The surface this binder covers is a mostly helical face of PTS fructose transporter subunit IIC, from Gammaproteobacteria, where methionine, leucine and isoleucine side chains lie among glutamates and histidines. An 86-residue minibinder meets it with its first and second helices.

Target sequence: MDHLIEQQSDISEEFLMTLLCEVGQAKSTFMQAMLEARNHNFTESIELLKQGDEALANVHKSQTSLIGFDEGEGKVRMTLILTHIQDHIMTTMLCREIAEEIIELRKDLQGVAA

Starting binder: SREAIRRRSQQLGFAIRDMAGDLLFIRSLYEADREGGRDSRRTRKDLEIFSKKLLEVIDAQPDKNRYNRRVEAFVKEILEILARNQ

Folding the sequences together gives this model.
Amino acid sequence: MDHLIEQQSDISEEFLMTLLCEVGQAKSTFMQAMLEARNHNFTESIELLKQGDEALANVHKSQTSLIGFDEGEGKVRMTLILTHIQDHIMTTMLCREIAEEIIELRKDLQGVAA
Amino acid sequence: SREAIRRRSQQLGFAIRDMAGDLLFIRSLYEADREGGRDSRRTRKDLEIFSKKLLEVIDAQPDKNRYNRRVEAFVKEILEILARNQ
């Protein structure tokens, strides 16, 4: 699917649902990274952070295309679906920040127990 | 490997829980259009596409637990309803 948005019809159902799915996959990867850190699998935990970051990069490309089409003039029609997707992007970005902090906390706790 | 399969199953489980919430939200939008007598063609398409994407994630599960099977049944029910409500 071409992510370039040049007109409103390019913001299709398939585009929006694919974006929502990609955001959810990134979030699930960050959730798994925290679980691996809880289990002391820090190498895997760090690898999962990288995988989630790659997924977020794809989401960011889609957002950039939307921003470019909008031109700061409100050309993008805001629907409840689009708002919902934006909420998931924001919570996933927060999840990524939290995952990094949790991983470091788990490393610190293991070092104290040693 | 067994560890890689476990990790993938857990990742898919997080995704399925998240997407199930998204599916409920999308279904509510579709039902609101139908009950309000509005054009439901776009929300129907959203619901159909997302249902199929969620079903694909569930089918990728190496070992389905009870929760995932319940979500699968729910998704299939939605697709059946959409087939009747053309």

All structures and changes in binding here are computed, with nothing measured at the bench. Each step makes one or more replacements in the incumbent, the best binder so far, and is judged against it.

Would the binder bind better or worse after K53R? Its second-helix Lys53 forms a salt bridge with target Glu14, hydrogen-bonds to Thr18 and touches Met17.

Prediction: Neither, it should be similar, so lysine stays. Arginine keeps both polar links and trades target Met17 for Cys21, suggesting that either long, positive side chain serves.

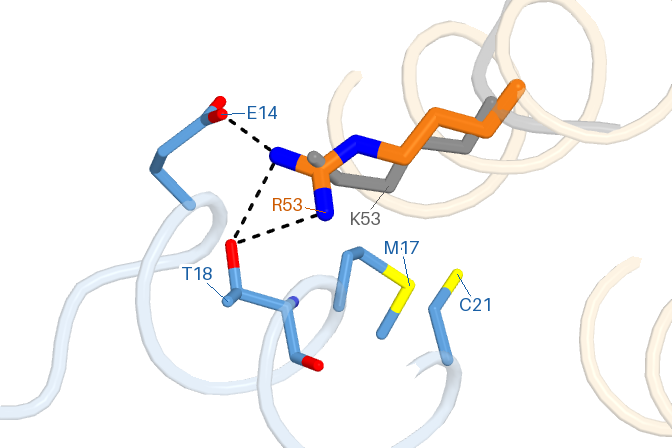
K53R beside target Glu14, Met17, Thr18 and Cys21, with the old side chain gray, the new orange and target residues blue. These views use one predicted model apiece and draw its polar contacts as dashes; some don't hold up in repeat predictions, and the text doesn't count them.

Is binding worse or better with M19V, which replaces a first-helix methionine resting on target Cys21?

Prediction: Worse. No reliable bound arrangement emerges, though valine may be too short to reach the cysteine, and it is generally less comfortable in a helix.

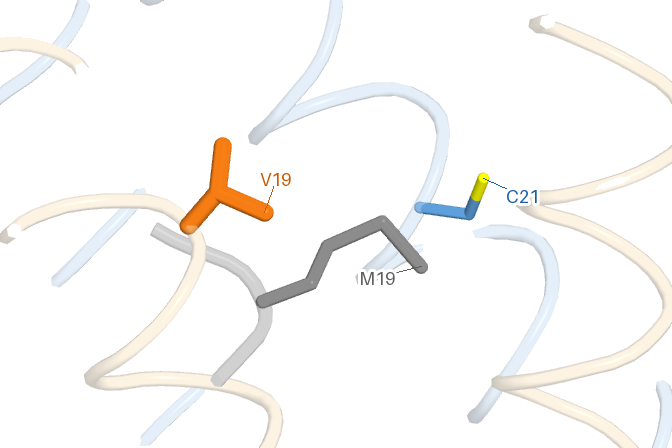
M19V beside target Cys21.

In the first helix, binder Gln11 touches target Gln32, binder Phe14 lies against Ser28, Met31, Gln32 and Leu35, and binder Leu29 meets Leu80 and Ile81. Do you think Q11L, F14Q and L29F together leave the target more firmly bound?

Prediction: No, less firmly. The binder's placement becomes uncertain. Losing the broad ring contact at position 14 is a plausible cause, but the three effects cannot be separated.

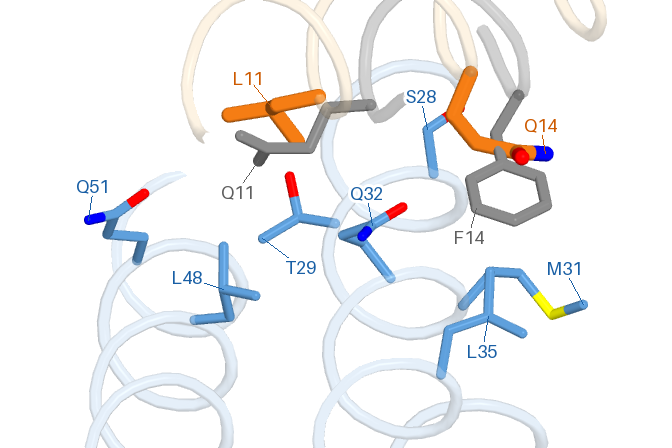
F14Q and Q11L near target Ser28, Met31, Gln32 and Leu35.

Is I49T likely to strengthen binding? This second-helix isoleucine sits against target Glu13, Glu14 and Met17.

Prediction: No, it probably weakens it. There is no dependable structure to inspect, but the smaller, more polar threonine may cover the methionine less well.

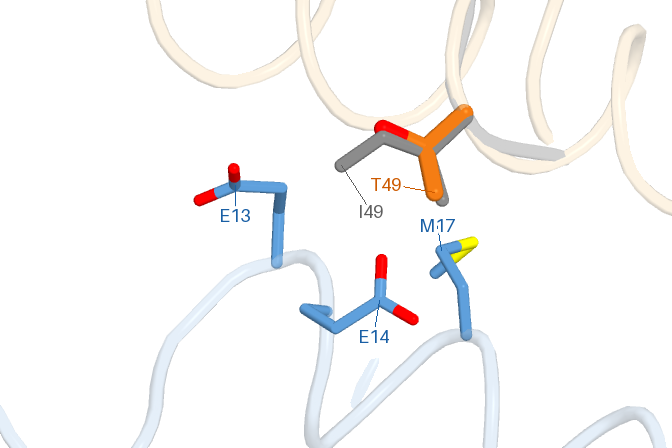
I49T beside target Glu13, Glu14 and Met17.

Would the binder do better or worse after F14V, I49H and F50I? Its Phe14 covers the patch around target Met31, while its Ile49 and Phe50 share target Met17, with Phe50 also reaching Leu20.

Prediction: Far worse, apparently. The new contacts cannot be trusted, but disturbing both nonpolar patches at once could account for the loss.

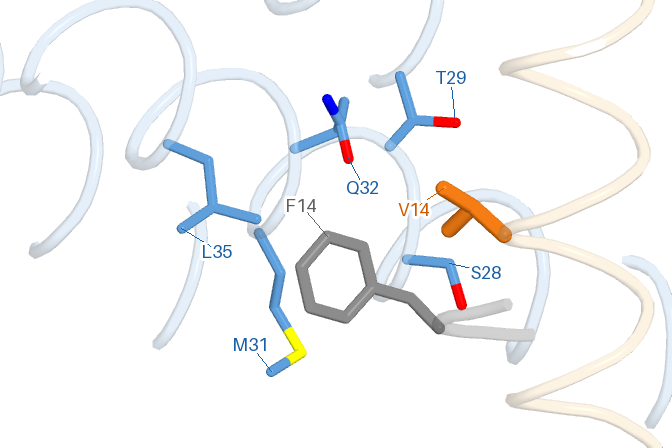
F14V near target Ser28, Met31, Gln32 and Leu35.

Binder Arg7 pairs with target Glu44, binder Asp22 hydrogen-bonds to His84 and His88, and binder Lys53 pairs with Glu14. Is binding worse or better with R7M, D22K and K53T?

Prediction: Far worse. No convincing complex forms in the model. Removing two salt-bridging charges and reversing the one facing the histidines may all contribute.

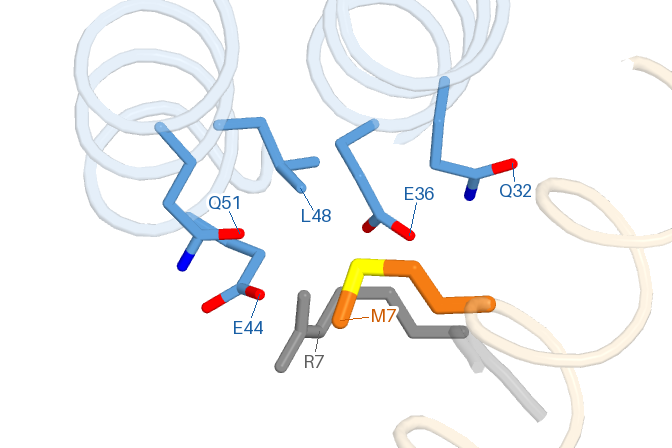
R7M near target Gln32, Glu44 and Leu48.

Would you expect Q11E, I26Y and R42K to hold the target more firmly? Binder Gln11 touches target Gln32, and binder Ile26 touches Met17 and Ile81. The binder's Arg42 pairs with target Glu13 and hydrogen-bonds to the backbone of Ile11.

Prediction: No, much less firmly. With the geometry unresolved, crowding by tyrosine and lysine's more limited hydrogen bonding are only possibilities.

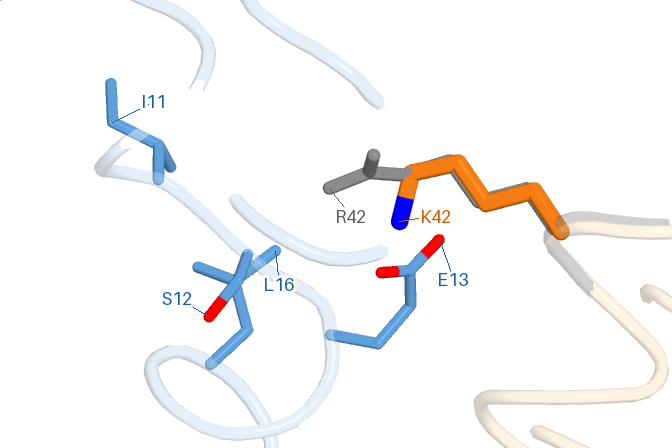
R42K, laid onto the earlier design's pose, near target Ile11, Ser12 and Glu13.

Is R7F likely to strengthen binding? Besides its salt bridge to target Glu44, this first-helix arginine leans on Gln32 and Leu48.

Prediction: No, it probably weakens it. Where the ring would sit is unclear, but phenylalanine cannot pair with a glutamate, so the lost charge may matter.

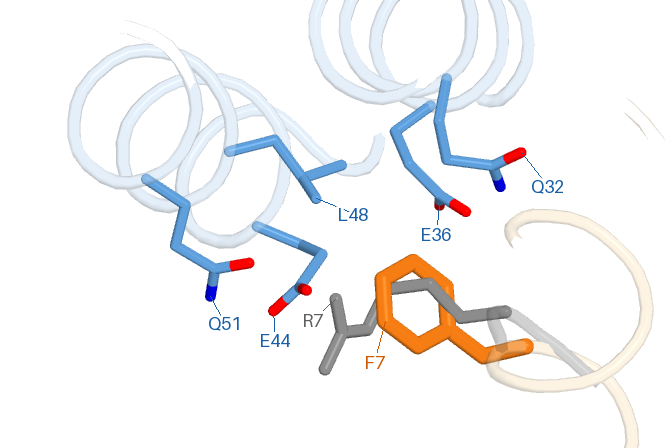
R7F near target Gln32, Glu44 and Leu48.

Would binding be better or worse after D18Q, which replaces a first-helix aspartate paired with target Lys27?

Prediction: Neither, it should be similar, and the starting design remains the incumbent. Glutamine rests against target Lys27 and hydrogen-bonds to His88, perhaps making up for the salt bridge.

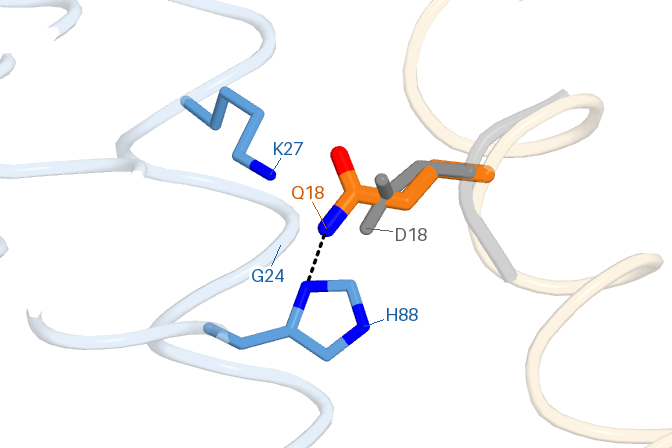
D18Q beside target Gly24, Lys27 and His88.

Is binding worse or better with Q11K, F25Y and D46F? Binder Gln11 touches target Gln32, binder Phe25 meets Leu80, Ile81 and His84, and the second helix's Asp46 touches Met17.

Prediction: Better, and all three enter the incumbent. Binder Lys11 stretches along target Ser28, Thr29 and Gln32, with a backbone hydrogen bond to the last, while binder Tyr25 keeps only His84. The new Phe46 spans target Glu13, Leu16, Met17 and Ile81. A ring plausibly suits this largely nonpolar patch better than an acid, though the gain belongs to the combination.

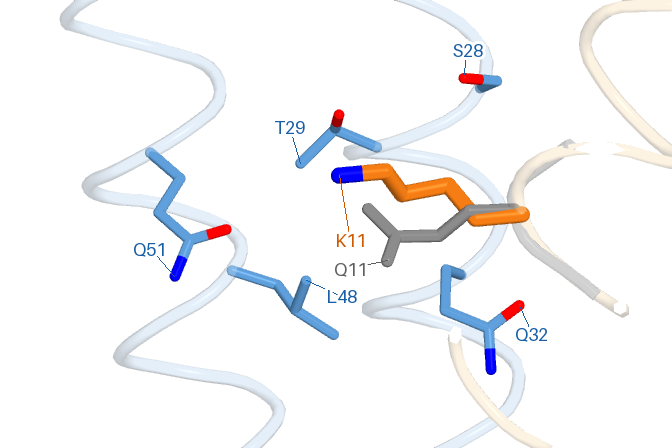
Q11K beside target Ser28, Thr29 and Gln32.

Binder Arg7 now forms salt bridges with target Glu36 and Glu44. What is your guess: does R7Y leave the target more firmly bound?

Prediction: No, far less firmly. Tyrosine touches target Glu36, but both bridges disappear. As with phenylalanine, a ring seems a poor substitute for positive charge here.

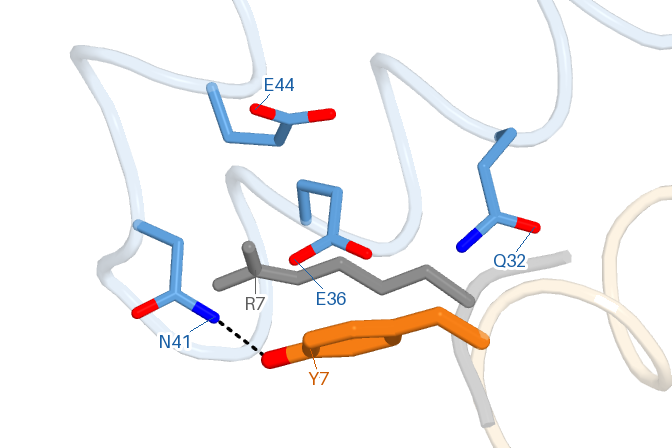
R7Y near target Glu36 and Glu44.

Is F46Y likely to strengthen binding? It adds a hydroxyl to the ring lying against target Glu13, Leu16, Met17 and Ile81.

Prediction: Yes, likely, and tyrosine is carried forward. The ring keeps the same partners. Elsewhere, binder Leu29 regains target Leu80, while target Arg77 loses both a salt bridge to binder Asp33 and a potentially repulsive approach to binder Arg38. These mixed shifts do not clearly explain the gain.

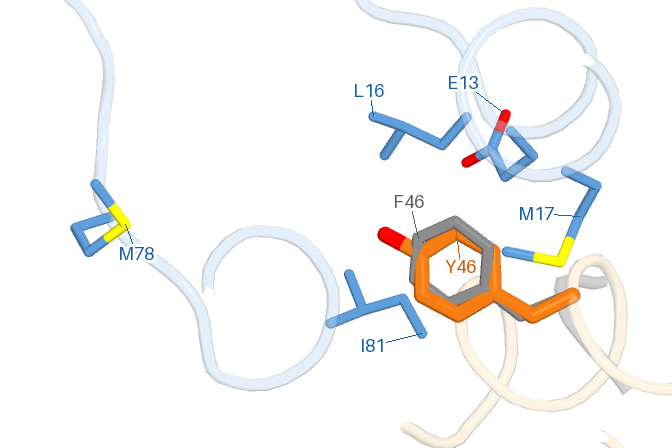
F46Y among target Glu13, Leu16, Met17 and Ile81.

Would the binder bind better or worse after Y25F, K45F and Y46K? Its Tyr25 touches target His84, its Lys45 touches Glu13, and its Tyr46 covers the patch around Leu16 and Met17.

Prediction: Much worse, it appears. The model settles on no clear placement. Putting a charge where a ring covered nonpolar surface may be costly, although this step does not isolate it.

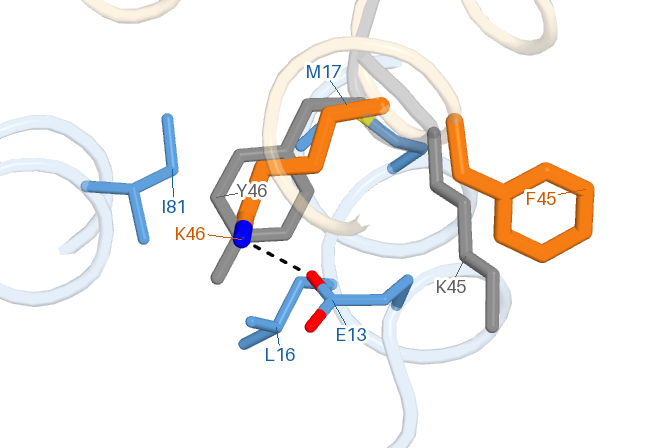
Y46K and K45F near target Glu13, Leu16, Met17 and Ile81.

Is binding worse or better with A15L, at a first-helix alanine that only grazes target Ser28?

Prediction: Better, so leucine joins the incumbent. It reaches target Gly24 and Gln25. Glycine has no side chain, and the larger leucine probably fills space that alanine leaves open above it.

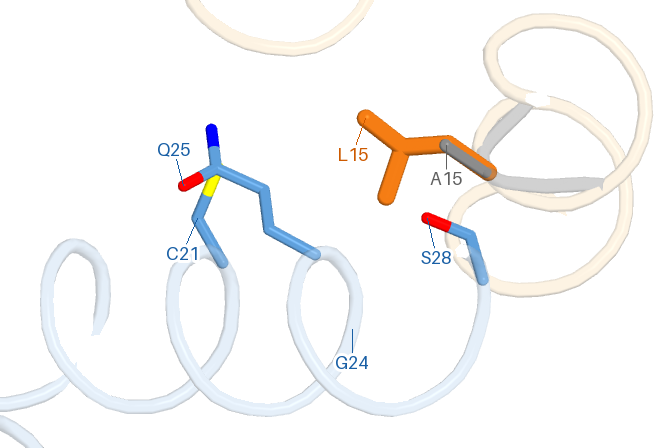
A15L beside target Gly24, Gln25 and Ser28.

Binder Gln10 hydrogen-bonds to target Gln32 and touches Leu35, binder Tyr25 rests on His84, and binder Ile49 meets Glu13, Glu14 and Met17. In your view, do Q10E, Y25L and I49K give a firmer hold than the incumbent's?

Prediction: No, a far looser one. Binder Glu10 keeps its partners but sits near the like charge of target Glu36, and binder Leu25 still touches His84. The new Lys49 pairs with target Glu14 but leaves Met17. Repulsion and poorer nonpolar coverage may outweigh the added salt bridge.

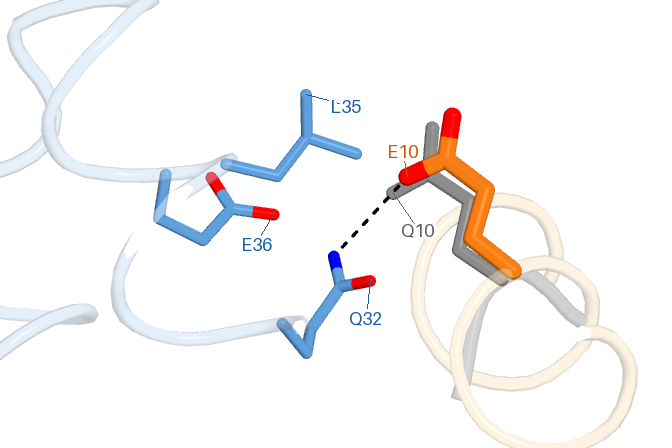
Q10E beside target Gln32, Leu35 and Glu36.

Are F14W, R42I and I49Y likely to strengthen binding? They replace the ring beside target Met31 and Leu35, the arginine holding Ile11 and Glu13, and the isoleucine over Glu13, Glu14 and Met17.

Prediction: No, they probably weaken it greatly. Binder Trp14 gains a hydrogen bond to target Gln32 but loses Leu35, binder Ile42 finds no lasting partner, and binder Tyr49 loses Glu13. The arginine's missing polar links are one reasonable suspect among several.

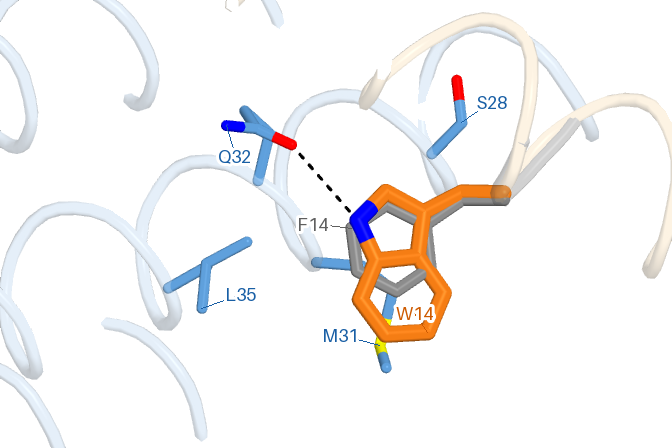
F14W against target Ser28, Met31, Gln32 and Leu35.

Would binding be better or worse after Y25F alone, removing the hydroxyl from the ring on target His84?

Prediction: Neither, it should be similar, and tyrosine stays. Phenylalanine touches target Leu80 as well as His84. The hydroxyl seems dispensable, which suggests that the accompanying replacements drive the outcomes of the earlier steps exchanging these two rings.

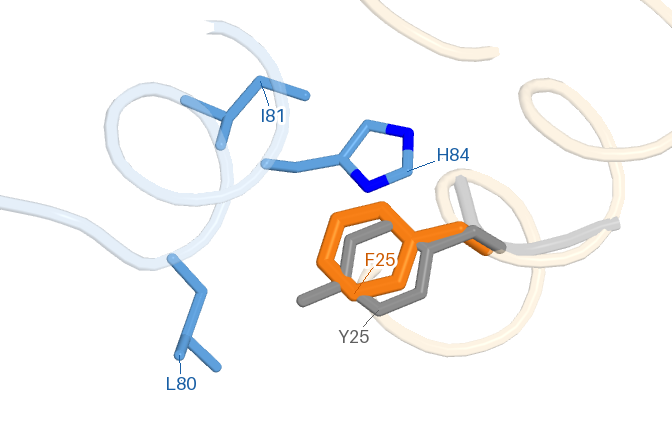
Y25F beside target Leu80, Ile81 and His84.

Is binding worse or better with Y25M, replacing that same tyrosine on target His84 with a flexible chain?

Prediction: Worse. Methionine still touches the histidine, so the partner alone does not explain the drop. A flat, rigid ring may simply fit against it better.

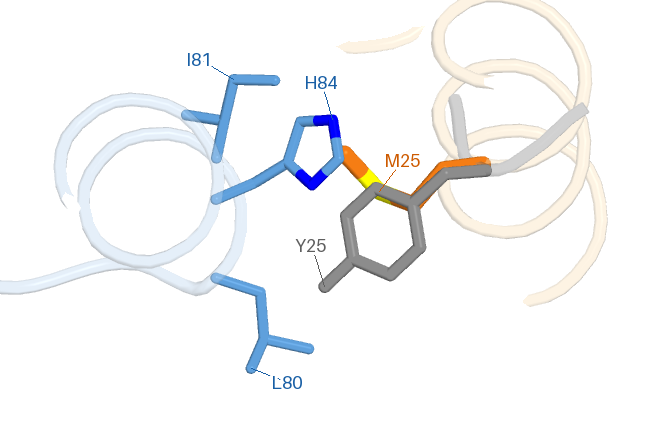
Y25M beside target Leu80, Ile81 and His84.

Do you expect Y46L to leave the target more firmly bound? The binder's tyrosine lies against target Glu13, Leu16, Met17 and Ile81.

Prediction: No, far less firmly. Leucine misses target Leu16, and binder Asp22, Ile26 and Phe50 lose touch with target Leu20, Met17 and Cys21, respectively. Nonpolar character alone seems insufficient, and the ring's size may help seat its neighbors.

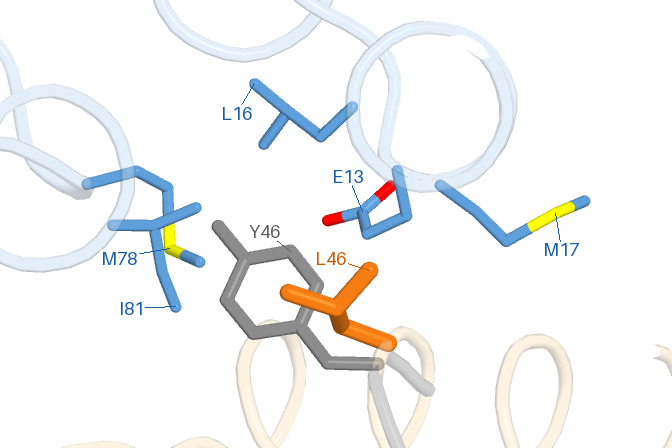
Y46L among target Glu13, Leu16, Met17 and Ile81.

The best design overall carries Q11K, A15L, F25Y and D46Y. Its interface is modelled with confidence, and it is predicted to bind far better than the starting design.

Final binder: SREAIRRRSQKLGFLIRDMAGDLLYIRSLYEADREGGRDSRRTRKYLEIFSKKLLEVIDAQPDKNRYNRRVEAFVKEILEILARNQ

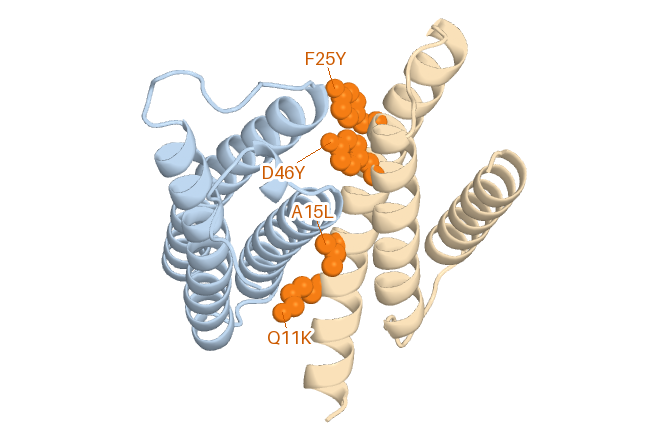
The final complex, with the target pale blue, the binder pale orange and side chains that differ from the start as orange spheres.

Against this target, the predictions favor an aromatic ring at binder position 46, preferably tyrosine, over target Leu16, Met17 and Ile81. They also favor leucine at 15 beside target Gly24, phenylalanine or tyrosine at 25 against His84, methionine at 19 on Cys21, and isoleucine at 49 over Met17. Arginine at 7 suits target Glu36 and Glu44. Position 53 accepts lysine or arginine, and 18 accepts aspartate or glutamine. Keeping binder Lys11, Phe14, Asp22, Ile26, Arg42 and Phe50 looks prudent, although those positions change only in combinations.

The predictions discourage trading the charge at 7 for a ring, giving up the rings at 25 or 46, and shrinking the nonpolar side chains at 19 or 49.